The surface this binder covers is a patch of loops on the host attachment protein of Desulfonatronovibrio. It brings together the N-terminal segment, a short basic loop and the C-terminal tail, so greasy side chains sit beside charged ones.

The target sequence is: MRRSFMETIWVLAADNSRARVFETTKRTALEKEIETLVHPAGRQSAQEITDDRPGRSQHPSGGEKRVAFTPTVDPKKYEAQQFARSLAEILNKGASNNKFEKLYIIAPPSLLGMLRSELNAQTQKKVIKELDKNLAQLKMEEIRKHLPEYM

The starting binder, a helical miniprotein of 72 residues, is: QSEEEKLQEQLARRLPEIEAFLAHPEEVSREEFEQALEELQFIRDKMRKFGDRAGYAFATRLIARVRALLAQ

Modelled complex:
Amino acid sequence: MRRSFMETIWVLAADNSRARVFETTKRTALEKEIETLVHPAGRQSAQEITDDRPGRSQHPSGGEKRVAFTPTVDPKKYEAQQFARSLAEILNKGASNNKFEKLYIIAPPSLLGMLRSELNAQTQKKVIKELDKNLAQLKMEEIRKHLPEYM
Amino acid sequence: QSEEEKLQEQLARRLPEIEAFLAHPEEVSREEFEQALEELQFIRDKMRKFGDRAGYAFATRLIARVRALLAQ
């Protein structure tokens, strides 16, 4: 059985507000954007999460003891973790369905770390390179310039 | 090792892979021939810039073969 000559390559370019997936079978160019994921709904700022829901202990179950914890949840980190799980699900599914043979990931360092923890072993084996940059807003042709000259 | 040397070695390893792929042309689609041609032209141009005469000649021979196969 001959190995495929035309390997499909995916490139994820993400930041904390959106992710874009590009696909190509060329080693020197990106061909199309196949997925755009916007950070899930509703919460536009850390202030909305914090100010609207102060972490008071006034829940209806009055006998409850919330002894010894005031967890400090960074609302932006929580939202980034949820976003990373959504991205990882897309990548893990693509890998499981053999939609790509090589994967490049471009994201800020904290998002990269969260993605690594959510990517399964099959997907991680396909990761060729990670770039700790925020390029998600650039045109596809400009993003290409930041990747190895031959993918 | 420099980035250019790494690329040169990568492309040098790719040439025999493309040659092996072309050894069975009956199993190759027209799209795959066109992709191979594009890739070989990139490799040839890089080998010229590197001064890699053997790589340049190898890529040039494979380009001619792909073009002949596309013309059939």
């Amino acid at each position: 059985m001959r190995r495929s000559f035309m390997e499909t390559i995916w490139v994820l370019a993400a930041d904390n507000s959106r992710a874009r997936v590009f696909e190509t079978t060329k080693r020197t160019a990106l061909e199309k954007e196949i997925e755009t994921l916007v950070h899930p709904a509703g919460r536009q700022s850390a202030q909305e999460i914090t100010d609207d829901r102060p972490g008071r202990s006034q829940h209806p179950s009055g006998g409850e003891k919330r002894v010894a914890f005031t967890p400090t949840v960074d609302p932006k980190k929580y939202e980034a973790q949820q976003f990373a799980r959504s991205l990882a699900e897309i990548l893990n599914k693509g890998a499981s369905n053999n939609k790509f043979e090589k994967l490049y990931i471009i994201a800020p360092p904290s998002l990269l770390g969260m993605l690594r923890s959510e990517l399964n072993a099959q997907t991680q084996k396909k990761v060729i390179k990670e770039l700790d940059k925020n390029l998600a807003q650039l045109k596809m042709e400009e993003i290409r310039k930041h990747l190895p000259e031959y993918m | 090792q420099s980035e250019e040397e790494k690329l040169q070695e990568q492309l040098a390893r790719r040439l025999p892979e493309i040659e092996a792929f072309l050894a069975h042309p009956e199993e190759v689609s027209r799209e795959e021939f066109e992709q191979a041609l594009e890739e070989l032209q990139f490799i040839r141009d890089k080998m010229r810039k590197f001064g890699d005469r053997a790589g340049y000649a190898f890529a040039t021979r494979l380009i001619a073969r792909v073009r002949a196969l596309l013309a059939q």

Every structure and every effect on binding here is inferred by computation, not seen in an experiment.

At the start, the binder's first helix lays Leu7, Gln10, Leu11 and Arg14 against target Tyr150, and Ile18 and Phe21 against target Phe5. Its second helix runs from target Phe5 and Met6, past Lys26 and Thr28, to Glu149 and Tyr150. Each step mutates the current lead, meaning the best design so far, and is judged against it.

What happens with His24→Asp and Glu32→Pro? Computed binding goes up, and both are carried forward. Binder position 24, in a loop, has no stable target contact either way. In helix 2, Pro32 keeps the glutamate's contact with target Met6 and adds Arg2. That may help, but the effects of the two mutations cannot be separated.

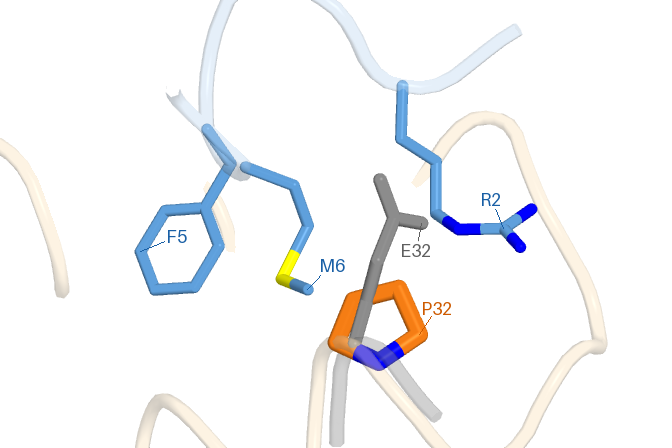
Glu32→Pro is shown with target Arg2, Phe5 and Met6, the old side chain in gray, the new in orange and target residues in blue. Only one of the repeated predictions is pictured each time, with dashes for its possible hydrogen bonds; the description keeps to bonds found in a majority of the models.

What about reverting with Pro32→Glu while adding Ala36→Met? The pair is favored by the calculation and becomes the current lead. Glu32 gives up target Arg2, but now lies against Phe5 as well as Met6 and hydrogen-bonds to the Phe5 backbone. One turn along, Met36 meets Phe5 as alanine did, and its longer side chain plausibly covers the ring better. Binder Phe21 also gains target Arg3 and Ser4, and binder Glu39 gains Phe5.

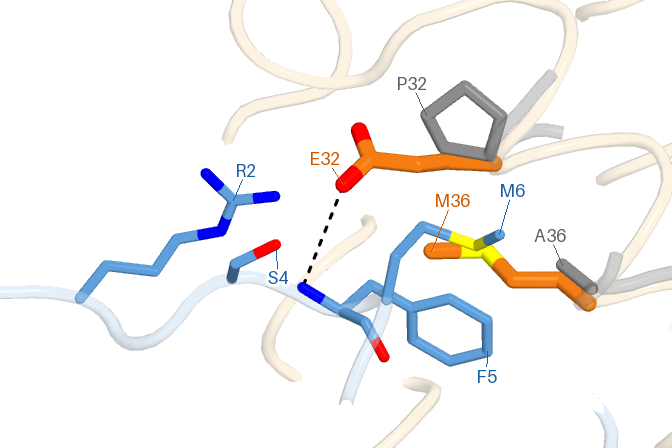
Pro32→Glu and Ala36→Met appear beside target Arg2, Ser4, Phe5 and Met6.

How does helix 1 take Ile18→Leu and Phe21→Ala? Computed binding goes down, so the lead stands. Position 18 only grazes target Phe5 in both versions. Ala21 keeps Phe5 but loses Arg3 and Ser4, and the hydrogen bonds from binder Arg14 and Glu32 disappear. The missing ring is the likelier cause.

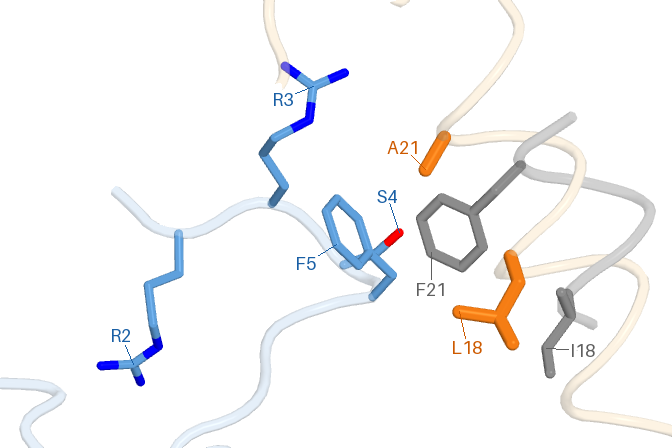
Phe21→Ala and Ile18→Leu are drawn with target Arg2, Arg3, Ser4 and Phe5.

Do Phe21→Tyr and Glu31→Asp change anything? They are predicted to be neutral and are not kept. Tyr21 preserves the ring's contacts, adds target Arg2 and hydrogen-bonds to the Arg3 backbone, while the shorter Asp31 in helix 2 nearly lets go of target Met6. A gain and a loss may cancel, or neither may matter much.

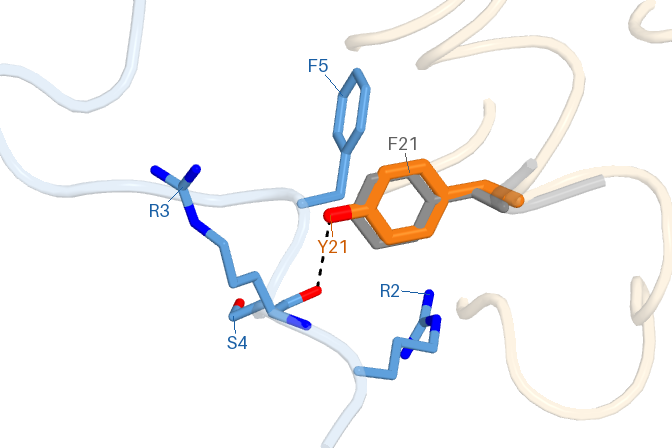
Phe21→Tyr is seen against target Arg2, Arg3, Ser4 and Phe5.

What follows from Arg14→Ile and Gln35→Val? They are predicted to be severely damaging. In the lead, Arg14 rests on target Tyr150 and hydrogen-bonds to it, while Gln35 in helix 2 touches target Phe5 and Met6 and bonds to the Thr25 backbone. The mutant cannot be placed reliably on the target, so its contacts are unknown. Both new side chains are β-branched and unable to hydrogen-bond, which may contribute.

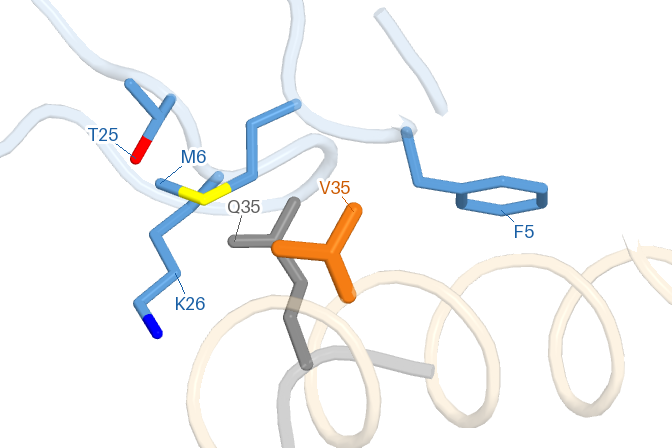
Gln35→Val is shown with target Phe5, Met6, Thr25 and Lys26.

And Ile18→Pro with Val28→Ile? This step is disfavored by the calculation. Pro18 makes fuller contact with target Phe5, loop position 28 makes no lasting contact, and binder Glu39 gains a salt bridge to target Arg27. The contacts do not explain the loss. Proline, lacking a backbone NH, may strain helix 1.

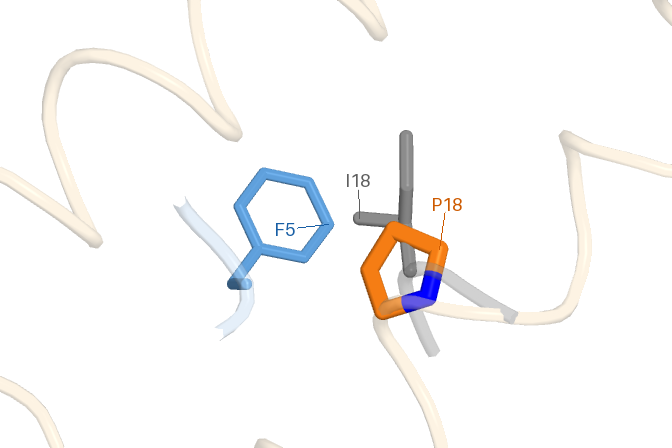
Ile18→Pro sits next to target Phe5.

How do Arg14→Lys, Glu32→Leu and Gln35→Leu fare together? Computed binding drops sharply. Lys14 leaves target Tyr150 for Phe5 and remains near the like-charged Arg27. Both leucines touch target Phe5 and Met6, but the hydrogen bonds to the Phe5 and Thr25 backbones are gone. Keeping the charge at 14 and adding grease apparently cannot replace these directed polar contacts.

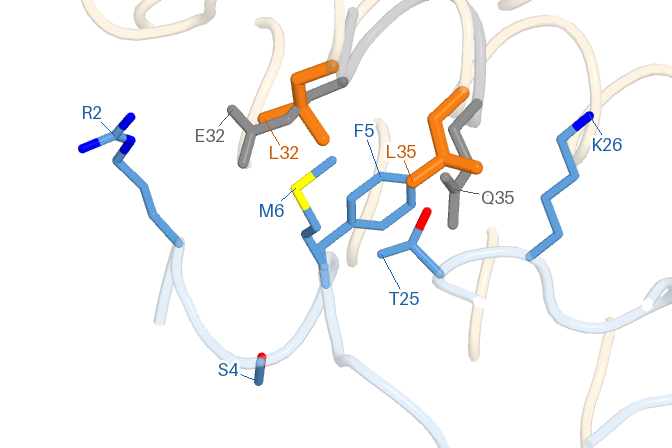
Gln35→Leu and Glu32→Leu appear with target Arg2, Ser4, Phe5, Met6, Thr25 and Lys26.

What would you expect of Phe21→Leu, Glu27→Asp and Phe42→Ile? The set is strongly disfavored by the calculation. Leu21 retains only target Phe5, and Ile42 in helix 2 keeps target Thr28 but loses Glu149 and Tyr150. The backbone of loop residue Asp27 hydrogen-bonds to target Arg2, and binder Glu32 pairs with that arginine too. These gains seem too small to offset removing a ring from each end of the interface.

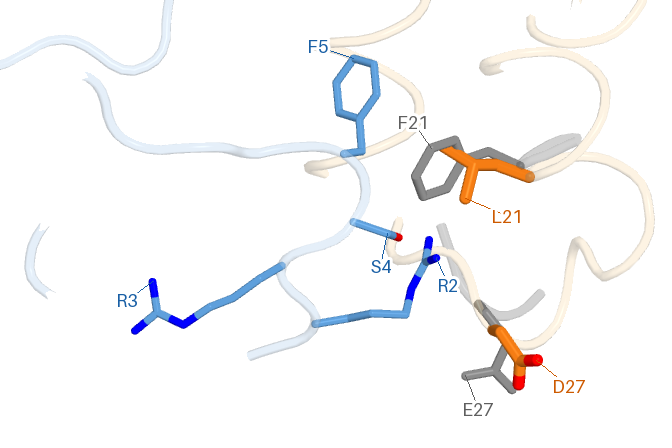
Phe21→Leu and Glu27→Asp are shown near target Arg2, Arg3, Ser4 and Phe5.

Where do Arg14→Trp and Glu31→Lys take the design? They are predicted to be highly deleterious. Trp14 merely brushes target Phe5, Met6 and Tyr150, without arginine's hydrogen bond, and Lys31 loses Met6. The binder shifts, and its Leu11 leaves Tyr150. The bulky indole may fit poorly where a slender arginine lay, though the charge reversal could share the blame.

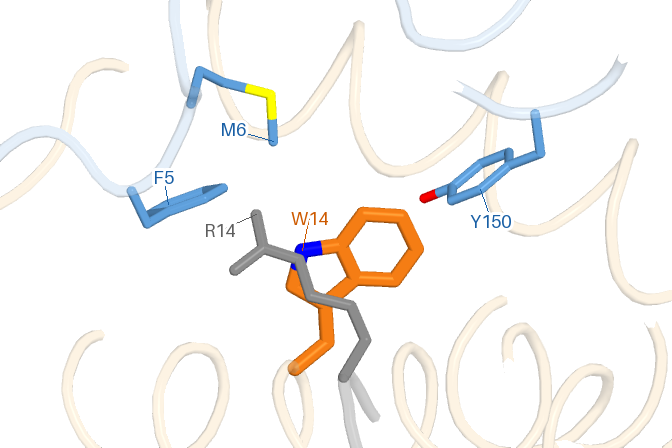
Arg14→Trp is drawn with target Phe5, Met6 and Tyr150, the old binder overlaid on the new pose.

What comes of Phe21→Met and Gln35→Lys? Computed binding falls steeply. Met21 reaches target Arg2 and Phe5 but not Arg3 or Ser4. Lys35 touches target Met6 and Lys26, hydrogen-bonds to Thr25 and forms a salt bridge with the target's own Glu31, yet it abandons Phe5. Binder Glu32 also loses its bond to the Phe5 backbone, suggesting that the fit around Phe5 outweighs a new ion pair.

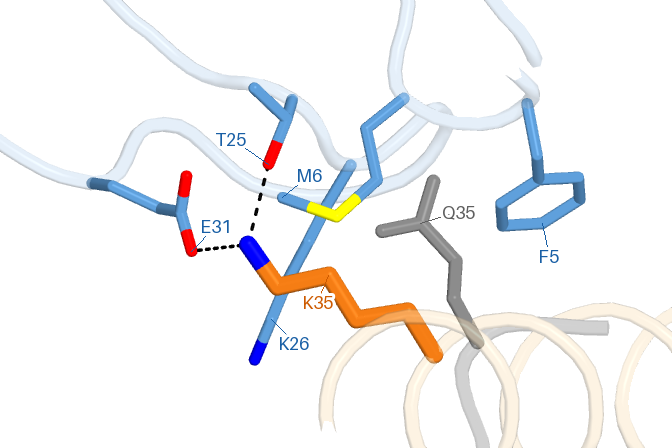
Gln35→Lys appears among target Phe5, Met6, Thr25, Lys26 and Glu31.

How about Leu7→Lys with Gln35→Asn? The pair is predicted to be damaging. Lys7 turns a simple contact with target Glu149 into a salt bridge, and Asn35 keeps glutamine's partners. Binder Glu39 moves its packing from target Phe5 to Tyr150, but the contacts offer no clear explanation.

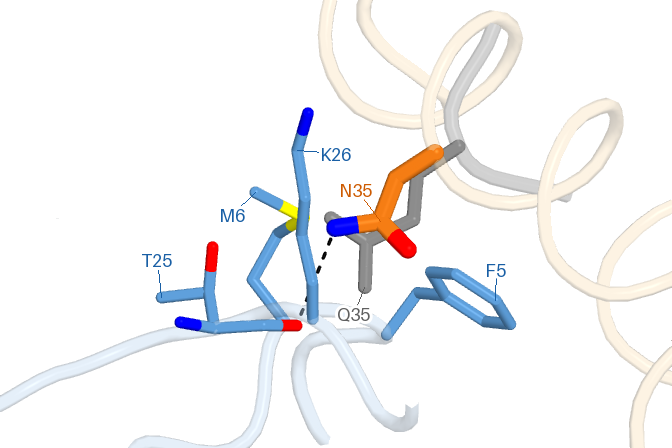
Gln35→Asn is shown beside target Phe5, Met6, Thr25 and Lys26.

What is the verdict on Phe21→Tyr, Phe33→Leu and Glu39→Asp? They are predicted to be advantageous, and all three enter the current lead. Tyr21 again bonds to the target Arg3 backbone, while position 33 in helix 2 stays out of the interface. Asp39 releases target Phe5 and Arg27 and settles against Tyr150, keeping its hydrogen bond there. Binder Gln35 loses its bond to target Thr25, which therefore seems dispensable. Since tyrosine earlier came in a neutral pair, Asp39 or an internal effect of Leu33 may matter, but neither is isolated.

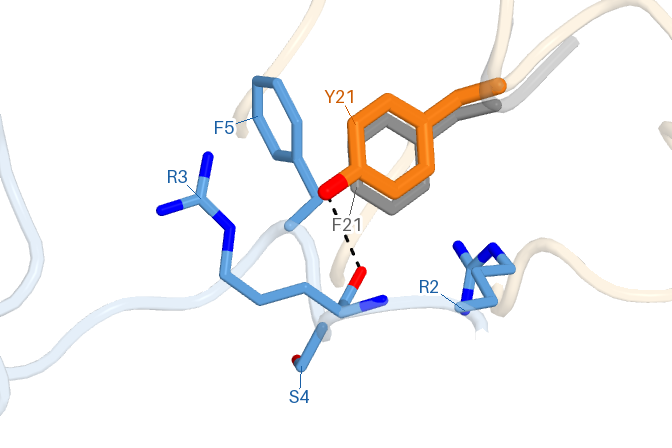
Phe21→Tyr lies alongside target Arg2, Arg3, Ser4 and Phe5.

How does this lead respond to Ile18→Asp, Glu38→Leu and Lys46→Arg? Computed binding goes far down. In helix 2, Arg46 preserves the salt bridge to target Glu149, whereas Leu38 touches target Lys26 without the former charge pairing. Asp18 puts a carboxylate against target Phe5. Both the lost bridge and a charge beside a nonpolar ring are plausible costs.

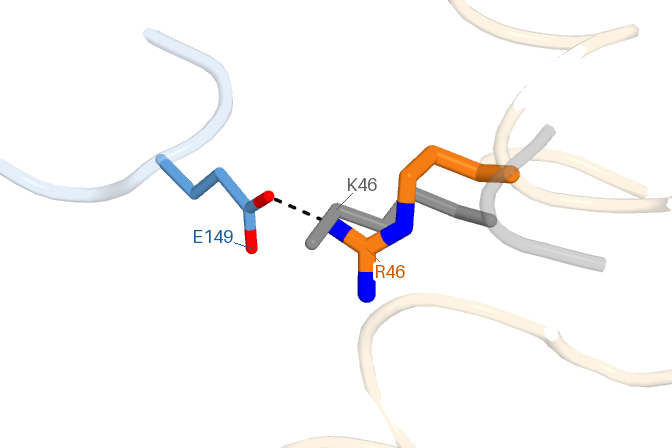
Lys46→Arg is drawn with target Glu149.

What do Glu32→Met and Glu38→Tyr bring? The calculation disfavors them heavily. Met32 still contacts target Phe5 and Met6 but forfeits hydrogen bonds to Ser4 and the Phe5 backbone. Tyr38 leans on target Lys26 and bonds to Thr28, in place of the salt bridge. This basic stretch of the target seems to prefer acidic partners.

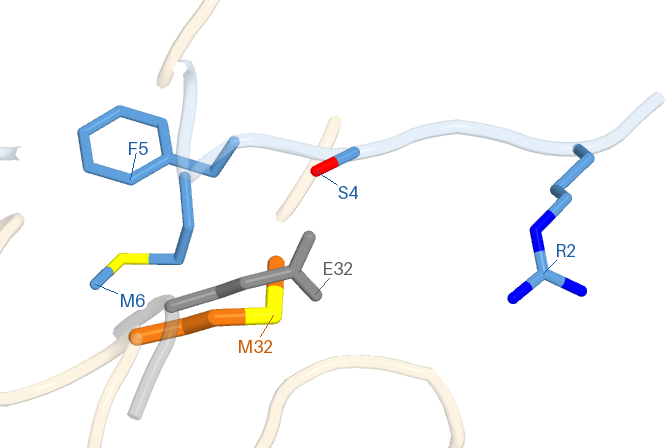
Glu32→Met is seen with target Arg2, Ser4, Phe5 and Met6.

What if two amides become acids, through Gln10→Glu and Gln35→Asp? The result is predicted to be very damaging. Glu10 loses the hydrogen bond to the target Tyr150 backbone, whose carbonyl could accept one from an amide but not from a carboxylate. Asp35 keeps target Phe5 and Met6, though holding a charge against them may be costly.

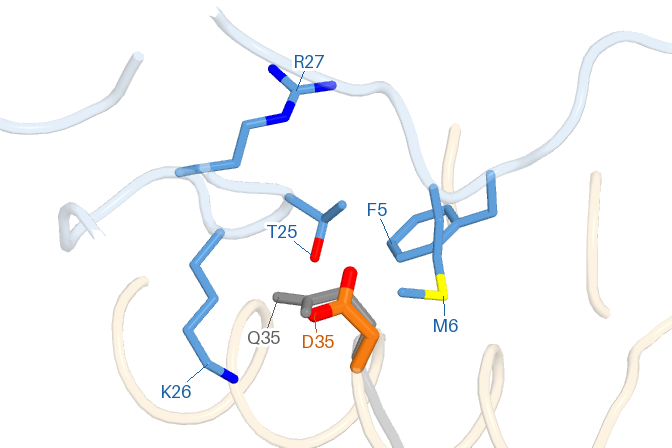
Gln35→Asp appears with target Phe5, Met6, Thr25, Lys26 and Arg27.

And Leu11→Ile, Arg14→Leu and Met36→Glu? Computed binding declines greatly. Ile11 loses target Tyr150, and Leu14 touches it without a hydrogen bond. Glu36 brings a charge to target Phe5, and binder Glu32 loses its hydrogen bonds nearby. The surroundings of both target rings are disturbed, so no single mutation can be blamed.

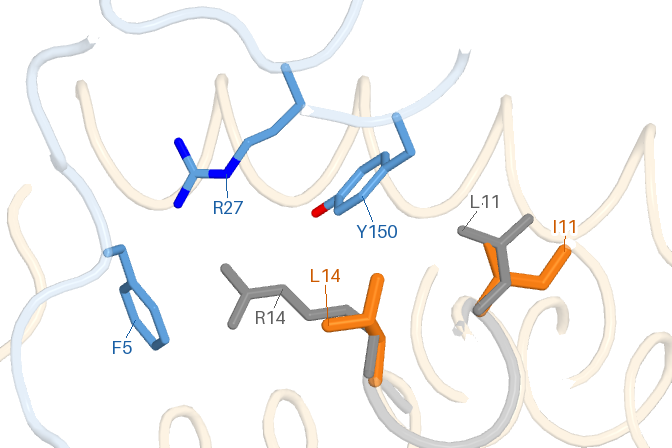
Arg14→Leu and Leu11→Ile are shown with target Phe5, Arg27 and Tyr150.

What is the effect of Tyr21→Phe, Val28→Leu and Gly55→Asn? They are predicted to be tolerated without gain, and the lead is unchanged. Phe21 lacks the bond to the target Arg3 backbone but spans Arg2 through Phe5. Position 28 still just skims Arg2, and position 55 in helix 3 has no stable contact. The ring at 21 seems to matter more than its hydroxyl.

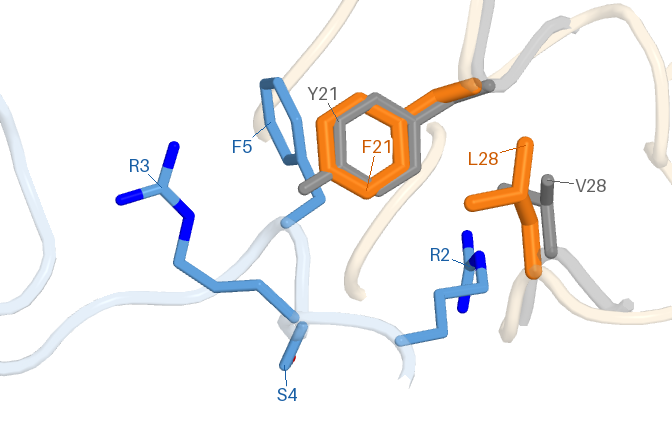
Tyr21→Phe and Val28→Leu are drawn near target Arg2, Arg3, Ser4 and Phe5.

How do Leu11→His and Tyr21→Met turn out? They are predicted to be strongly deleterious. Met21 holds only target Phe5. The binder shifts, with His11 keeping target Tyr150, touching Arg27 and hydrogen-bonding to Lys102 and the Met151 backbone, while binder Gln10 and Arg14 lose their bonds to Tyr150. The new contacts apparently do not repay those displaced.

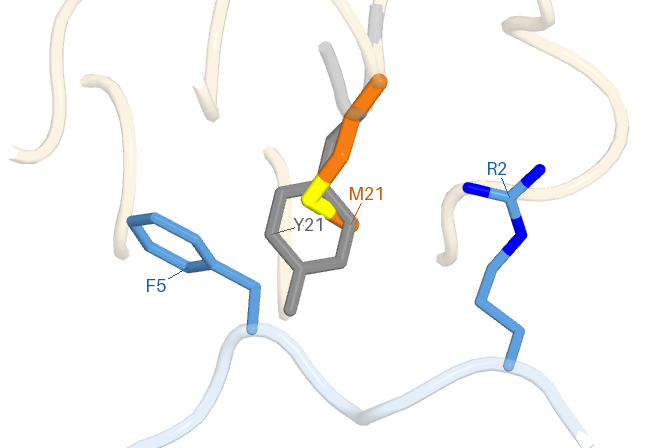
Tyr21→Met is shown with target Arg2 and Phe5, the old binder overlaid on the new pose.

The best design overall is thus the lead formed at the twelfth step. It carries Phe21→Tyr, His24→Asp, Phe33→Leu, Ala36→Met and Glu39→Asp. Its computed binding is far above that of the start, and its interface is modelled with confidence.

Its sequence is: QSEEEKLQEQLARRLPEIEAYLADPEEVSREELEQMLEDLQFIRDKMRKFGDRAGYAFATRLIARVRALLAQ

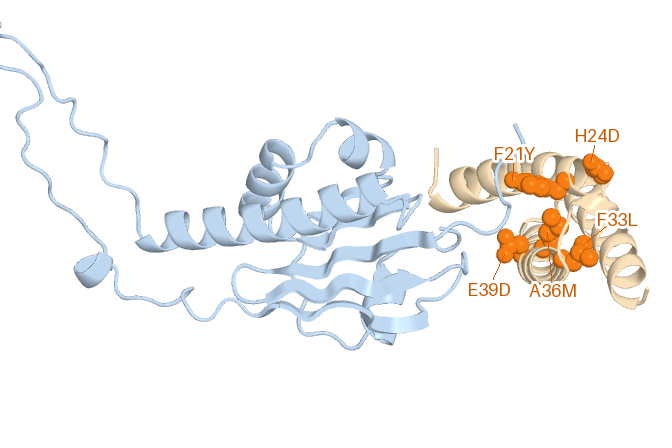
The whole final complex has the target in pale blue, the binder in pale orange and the side chains that differ from the start as orange spheres.

So what does this target want from a binder? Because mutations came in groups, the preferences at single positions are inferences. The predictions favor enclosing target Phe5 and Tyr150. Around Phe5, they favor an aromatic ring at binder position 21, either Phe or Tyr, with nonpolar Ile18 and Met36, a neutral Gln35, and Glu32 to hydrogen-bond with the N-terminal segment. Around Tyr150, they favor Leu11 and Phe42 for packing, and Gln10, Arg14 and Asp39 for hydrogen bonds. Binder Glu38 and Lys46 supply opposite charges for target Lys26 and Glu149.

The predictions disfavor designs that remove the ring at 21 or 42, replace Arg14 or Gln35, put proline at 18, or press acids against target Phe5 from 18, 35 or 36. They also tend to disfavor trading the polar contacts of Glu32 and Glu38 for bulk, or winning a new contact at the expense of the fit around the target's two rings.